Q: The target is an alpha/beta hydrolase from an unclassified Synechococcus.

Target sequence: MTPAFGGTVERLQLDLAGHRLGIMLERSGPRTAPLWLLLPALSTVSSRSEWKPLAEAVGDQRQLASLDWPGFGDSDRPAIGYDASLLRSALRAVLSYLHTIHPGRHNGSAGCGSWSPHR

Starting nanobody, numbered sequentially: QVQLQESGGGLVQAGGSLRLSCAASGHTSSILLMGWFRQAPGKEREFVGAIIWIDGDTSYADSVKDRFTISRDNAKNTVYLEMNNLKPEDTAVYYCAASVAIPIDDEYPSEYLYWGQGTQVTVSS

Structure prediction before any mutation:
Amino acid sequence: MTPAFGGTVERLQLDLAGHRLGIMLERSGPRTAPLWLLLPALSTVSSRSEWKPLAEAVGDQRQLASLDWPGFGDSDRPAIGYDASLLRSALRAVLSYLHTIHPGRHNGSAGCGSWSPHR
Amino acid sequence: QVQLQESGGGLVQAGGSLRLSCAASGHTSSILLMGWFRQAPGKEREFVGAIIWIDGDTSYADSVKDRFTISRDNAKNTVYLEMNNLKPEDTAVYYCAASVAIPIDDEYPSEYLYWGQGTQVTVSS
């Protein structure tokens, strides 16, 4: 899958509001840099590609992640209802995933300086 | 550009309660995360808690967990910090802050783009 903003792409298989869906996630920037999750606007043509200019502007100063919402972009588009509950489930699952893989900015000894999840 | 204004600070006795407000104005539709920070004299600004604007999910620093609650009023573009069982060590200037992204490292002030002027909370023993 071709990156939308020059990052590394993954398709996450997630259980979202009772549906098993593949959700496209892209991350750019150095893995040790602070990580932002960016949310595409919900429009008829929503996609994570809207973040390409920002990714170019921040360069190596920041790690950026963004998803394609279910039903949009490169994410799965089954014939189901796309409501707020589904979108919240996608957001929470992606946040949980990013918290798992992002070591936090407290660089040093292993296990030291781990980010604190805010759940 | 977003403007944030805190209110509700004051003097309260230990064990008491206080509710802070943070009203957002300007391009508020761009806000994804609101945070509360505090700074006591001679100390660095410290994370208190945060709320993800679109789903209402919250997080808290361990020192205030179970005593402080963050909530929002979508219609008023306002977040609240309800502080209960206040202790003298909670004395600080409280700042609200906003980000247009969701920082995974949300406890660091450098992750927030907009800041209020702060409101003083003083807890007497």

A: Every structure and effect here is computed rather than measured, with outcomes resting on how a modelled interface scores.

Q: What does mutating the binder's tyrosine 108 to arginine do?

A: In CDR3, Tyr108 rests against target Arg105 and hydrogen-bonds to His106. Predicted affinity hardly moves, so the starting design remains the current lead. The arginine loses those contacts and sits near the like-charged Arg105, which leaves the tolerance unexplained.

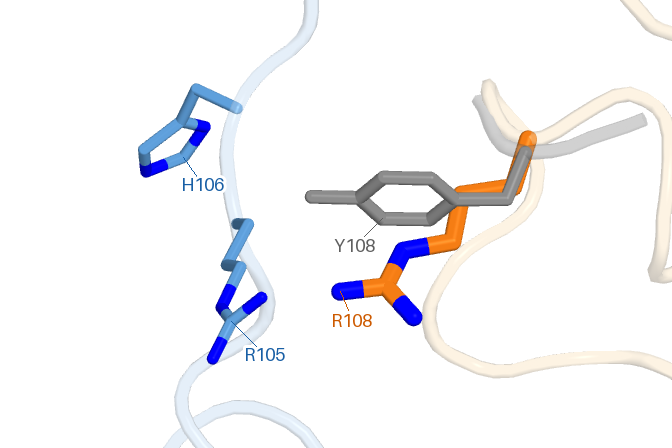
Tyrosine 108 (gray) to arginine (orange), with target Arg105 and His106 in blue. Here and below, any dashes link polar atoms that lie close in one sampled model; a bond that most other predictions lack is treated as absent in the text.

Q: And serine 59 to asparagine?

A: This CDR2 serine touches target His118. The mutation is predicted to be tolerated, but is not kept. Asn59 reaches target Gly113, Ser114 and Trp115, perhaps offsetting the lost hydrogen bond from binder Tyr108 to target His106.

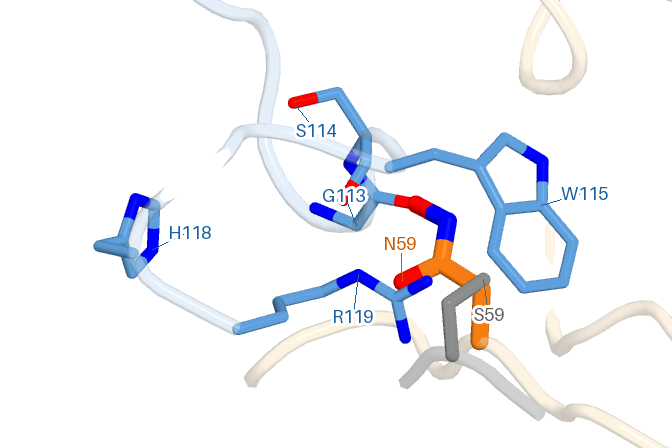
Serine 59 to asparagine, with target Ser114, Trp115 and His118.

Q: What about isoleucine 54 to valine with serine 110 to proline?

A: Ile54 in CDR2 contacts target Leu91, while Ser110 in CDR3 grazes Arg62 and Arg105. Predicted affinity falls, and the current lead stands. Neither new residue holds a contact, the binder shifts, and its Asp55 loses target Arg88 and Arg92. Either the shorter side chain or the stiffer backbone could be responsible.

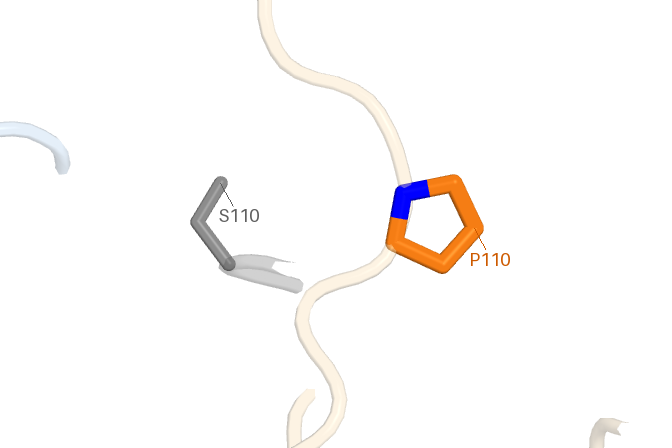
Serine 110 to proline, with the old binder laid onto the new pose.

Q: How does aspartate 106 to tyrosine fare?

A: Asp106 in CDR3 only brushes target His118. The mutation is predicted to boost binding, and this design becomes the current lead. Tyr106 lies against target Cys112 and Trp115 and hydrogen-bonds to the Gly113 backbone. The pose shifts, bringing binder Leu33 and Ala50 onto Trp115 too. Covering that large ring probably outweighs the lost salt bridge between binder Asp55 and target Arg92.

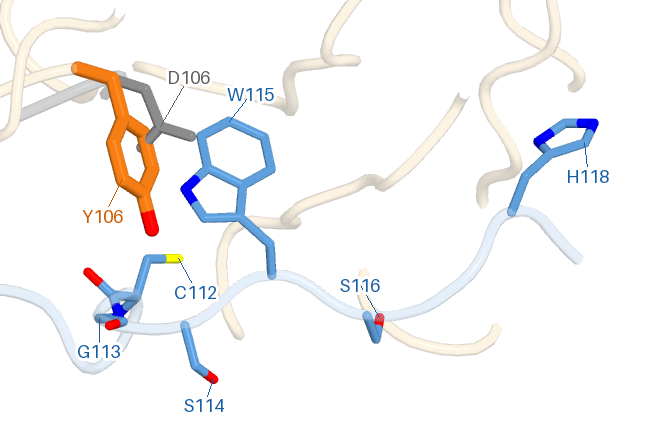
Aspartate 106 to tyrosine, with target Cys112, Gly113 and Trp115.

Q: What of aspartate 57 to serine, aspartate 105 to arginine and serine 110 to glycine?

A: Asp57 in CDR2 forms salt bridges with target Arg88 and Arg92, Asp105 in CDR3 hydrogen-bonds to target His102, and Ser110 is peripheral. The design is inferior by the score and is dropped. Ser57 meets target Trp115, the new arginine meets target Gly104, and Gly110 has no stable partner. Losing the salt bridges and hydrogen bond is a plausible cause.

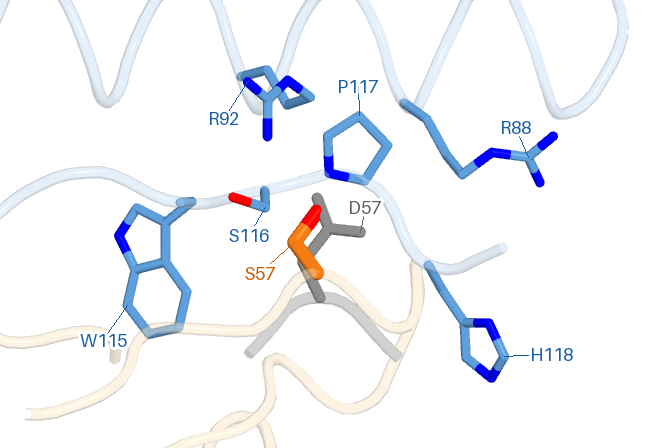
Aspartate 57 to serine, with target Arg88, Arg92 and Trp115.

Q: And tyrosine 106 to arginine with serine 110 to asparagine?

A: Tyr106 holds the target's Trp115 patch, while Ser110 skims target Arg62 and Arg105. This is a predicted loss, so neither stays. Both replacements make only faint contact, and in the shifted pose binder Leu33, Ala50 and Ile52 leave Trp115. That suggests the tyrosine organizes this cluster, though Asn110 may contribute.

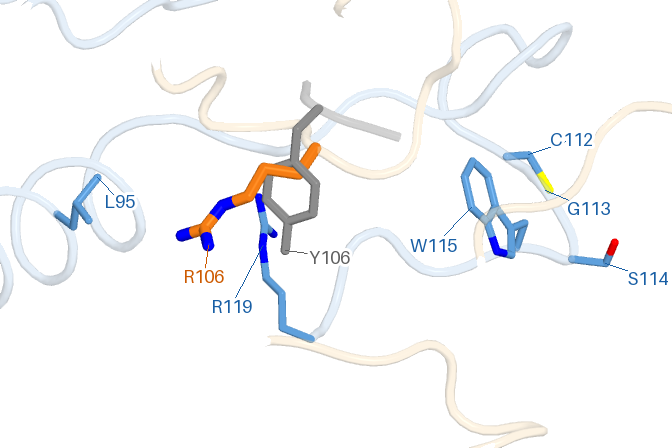
Tyrosine 106 to arginine, with target Leu95, Cys112 and Trp115.

Q: What does isoleucine 54 to leucine do?

A: In the current lead, Ile54 just grazes target Leu39. Predicted affinity is level, and isoleucine stays. Leu54 reaches target Leu91 while binder Ile104 loses target Leu98, possibly an even trade of hydrophobic contact.

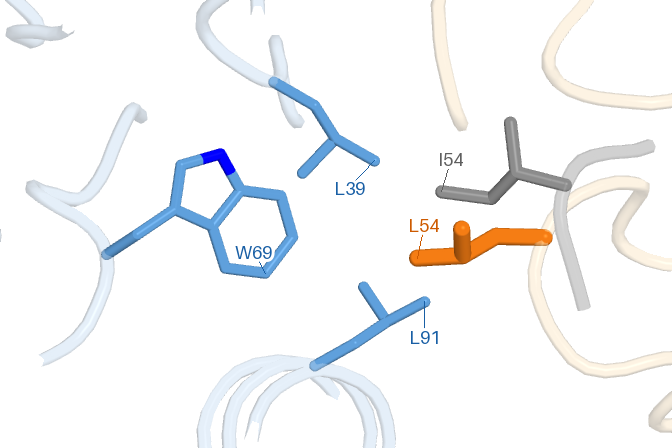
Isoleucine 54 to leucine, with target Leu39, Trp69 and Leu91.

Q: How about serine 99 to asparagine with isoleucine 104 to leucine?

A: Within CDR3, Ser99 has no stable partner, while Ile104 pairs backbones with target Leu35 and touches Leu98 and His102. Predicted affinity rises, and both join the current lead. Asn99 meets target Trp36, and Leu104 keeps the old contacts while adding target His99. A closer fit at either site could explain it.

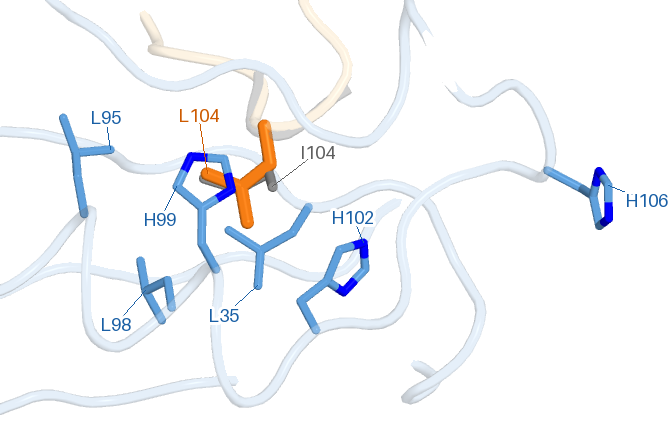
Isoleucine 104 to leucine, with target Leu35, Leu98, His99 and His102.

Q: And leucine 32 to phenylalanine with glutamate 111 to tryptophan?

A: Leu32 in CDR1 contacts target Leu39. Glu111 in CDR3 hydrogen-bonds to target Trp36 and forms salt bridges with Arg62 and Arg105. The pair is predicted to be severely damaging and is discarded. No reliable pose emerges, so lost charge pairing and crowding by the larger rings are only possibilities.

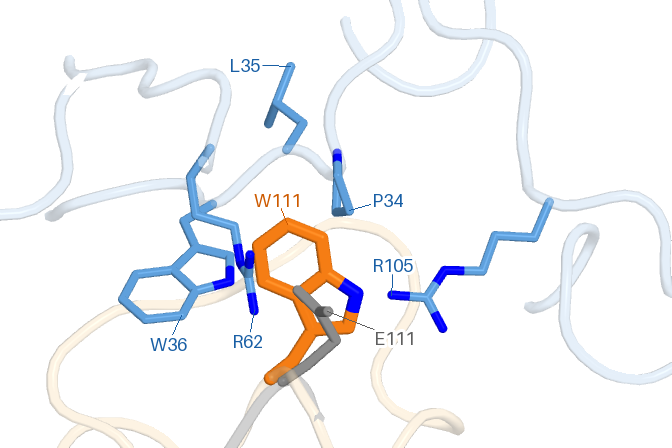
Glutamate 111 to tryptophan, laid onto the earlier pose, with target Trp36, Arg62 and Arg105.

Q: What about leucine 104 to proline?

A: Leu104 bonds to the backbone of target Leu35 and nestles among Leu98, His99 and His102. Predicted affinity falls sharply, so leucine stays. The binder's placement becomes uncertain. Proline lacks an amide hydrogen and restricts the backbone, so it probably disrupts the pairing while also removing hydrophobic reach.

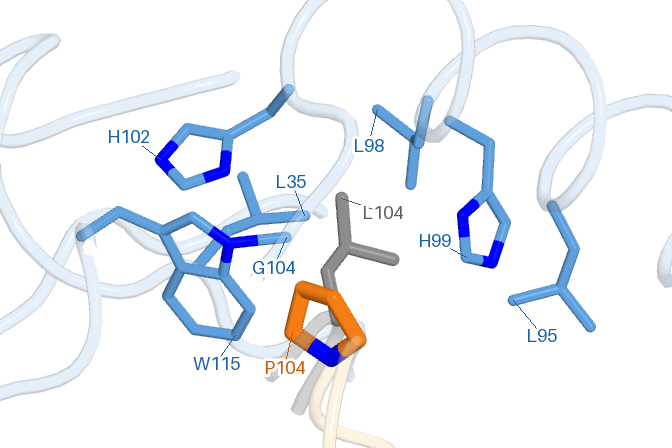
Leucine 104 to proline, with target Leu35, Leu98 and His102.

Q: What comes of methionine 34 to tyrosine with isoleucine 54 to leucine?

A: Met34 in CDR1 makes no lasting target contact, and Ile54 brushes target Leu91. The score is essentially unchanged, and neither is kept. Tyr34 also stays off the interface, while Leu54 finds target Trp69, apparently to little benefit.

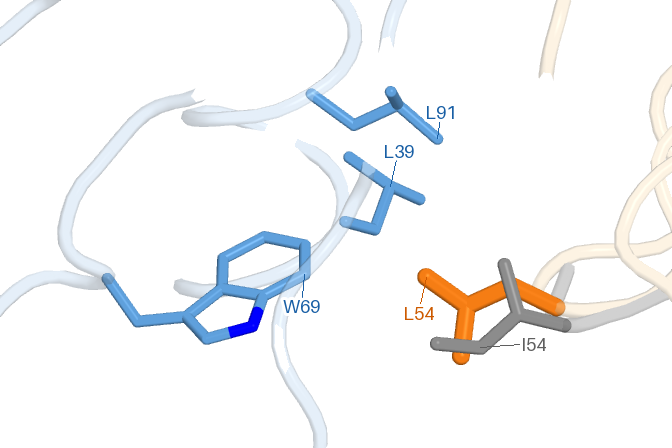
Isoleucine 54 to leucine, with target Leu39, Trp69 and Leu91.

Q: And leucine 32 to serine, isoleucine 54 to leucine and leucine 113 to aspartate?

A: Leu32 contacts target Leu39, Ile54 skims target Leu91, and Leu113 in CDR3 leans on target Trp36. The set is predicted to be advantageous and enters the current lead. Leu54 meets target Trp69, while Ser32 and Asp113 keep only light contact. Binder Thr58 and Ser59 gain hydrogen bonds to the target backbone at Ser116 and Ser114. CDR2 may be better seated, but no single mutation can be credited.

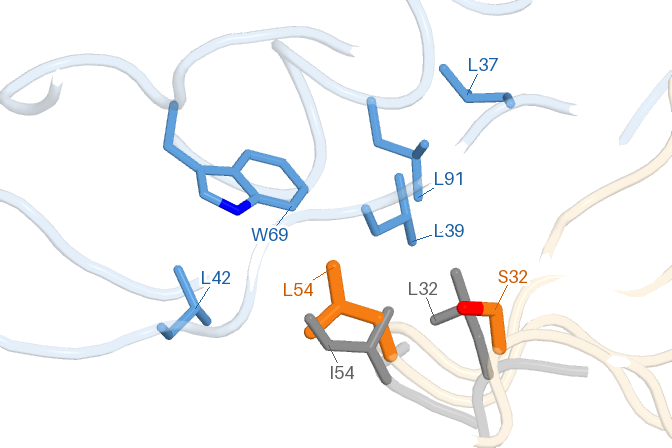
Isoleucine 54 to leucine and leucine 32 to serine, with target Leu39, Trp69 and Leu91.

Q: How do leucine 33 to glutamine and aspartate 105 to glutamate fare?

A: Leu33 in CDR1 touches target Trp115, and Asp105 now forms a salt bridge with target Arg105. Predicted affinity holds steady, leaving the current lead in place. Gln33 loosens from Trp115, while Glu105 keeps the bridge and adds target Pro34. Conserving the charge probably helps.

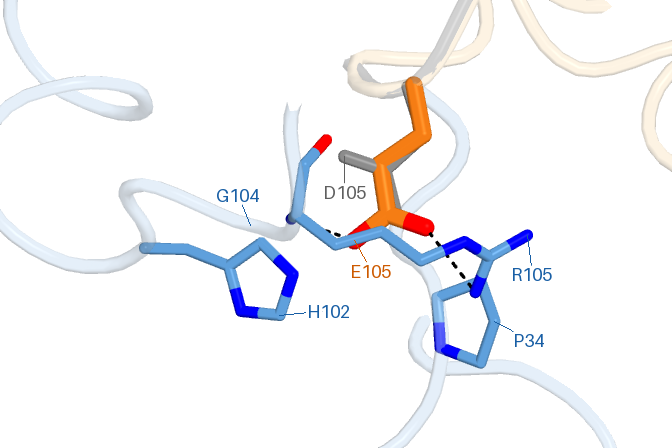
Aspartate 105 to glutamate, with target Pro34, Gly104 and Arg105.

Q: What about aspartate 55 to proline with aspartate 105 to glycine?

A: Asp55 in CDR2 lies against target Arg88, and Asp105 pairs with target Arg105. The predicted loss is large, and the design is dropped. Pro55 retains Arg88 and adds target Leu91, but Gly105 disengages and binder Leu54 leaves target Trp69. Removing acids beside arginines may be costly, as may altering both loops' flexibility.

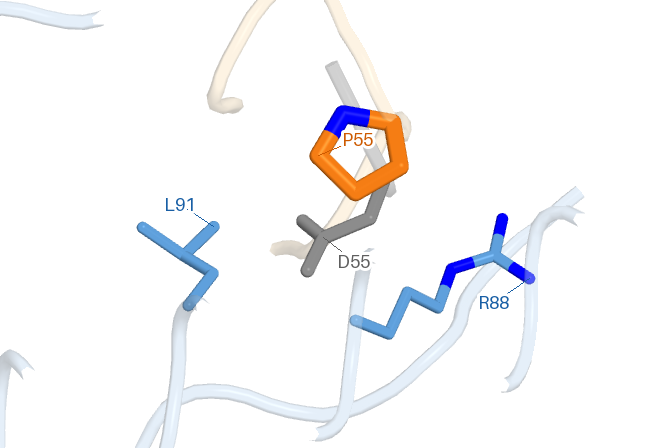
Aspartate 55 to proline, with target Arg88 and Leu91.

Q: And aspartate 55 to asparagine, alanine 101 to lysine and tyrosine 106 to leucine?

A: Asp55 meets target Arg88, and Ala101 in CDR3 sits against target Trp36 and Leu38. Tyr106 covers target Trp115 and hydrogen-bonds to the Gly113 and Ser114 backbone. The set is predicted to diminish binding greatly and is not kept. The replacements keep their packing partners, but the tyrosine's hydrogen bonds vanish, and binder Asn99 and Pro103 leave Trp36. A long, charged lysine may also suit that hydrophobic strand poorly.

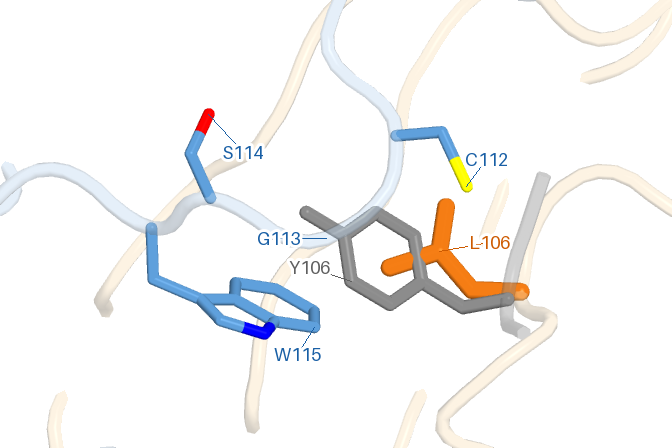
Tyrosine 106 to leucine, with target Gly113, Ser114 and Trp115.

Q: What do leucine 33 to alanine and valine 100 to isoleucine do?

A: Leu33 contacts target Trp115, and Val100 in CDR3 grazes target Trp36. The design is superior by the score and becomes the current lead. Ile100 settles against Trp36. Ala33 withdraws from Trp115, which binder Ile102 and Pro103 now engage. Added bulk at 100, freed space at 33, or both may help CDR3 fit.

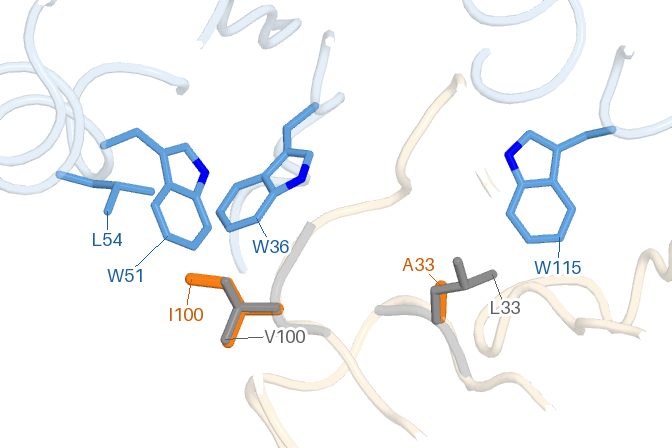
Valine 100 to isoleucine and leucine 33 to alanine, with target Trp36 and Trp115.

Q: Which design is best overall?

A: That one, with a large predicted gain over the start and a confidently modelled interface. It carries Ser32, Ala33, Leu54, Asn99, Ile100, Leu104, Tyr106 and Asp113.

Final sequence: QVQLQESGGGLVQAGGSLRLSCAASGHTSSISAMGWFRQAPGKEREFVGAIIWLDGDTSYADSVKDRFTISRDNAKNTVYLEMNNLKPEDTAVYYCAANIAIPLDYEYPSEYDYWGQGTQVTVSS

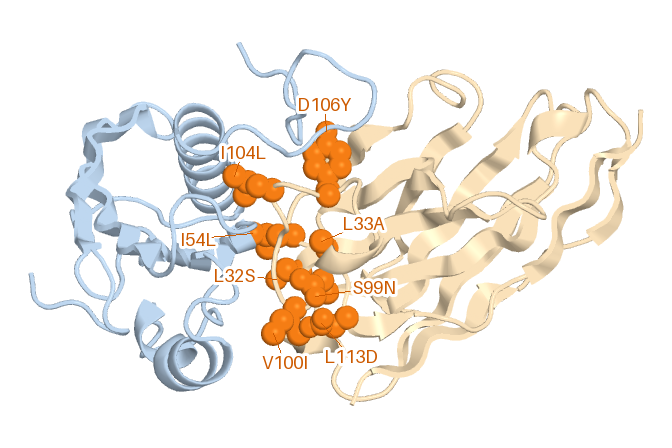
The final complex, with the target pale blue, the binder pale orange and side chains that differ from the start as orange spheres.

Q: What does this target want from a binder?

A: The predictions favor a CDR3 that pairs backbones with target Leu35 and Leu37, using aliphatic residues at binder positions 104 and 102. Beside them, binder Ile100 and a small Ala101 cover target Trp36. Tyrosine at binder 106, against target Trp115, is the only predicted gain traced to one mutation.

Around that core, they favor acidic binder residues: 55 and 57 near target Arg88 and Arg92, 105 near target Arg105, and 111 near target Arg62. Binder 54 accepts isoleucine or leucine.

They argue most directly against proline at binder 104. With less certainty, because the mutations come in groups, they also disfavor removing those acids, replacing Tyr106 or Ser110, or placing lysine at 101 or phenylalanine at 32.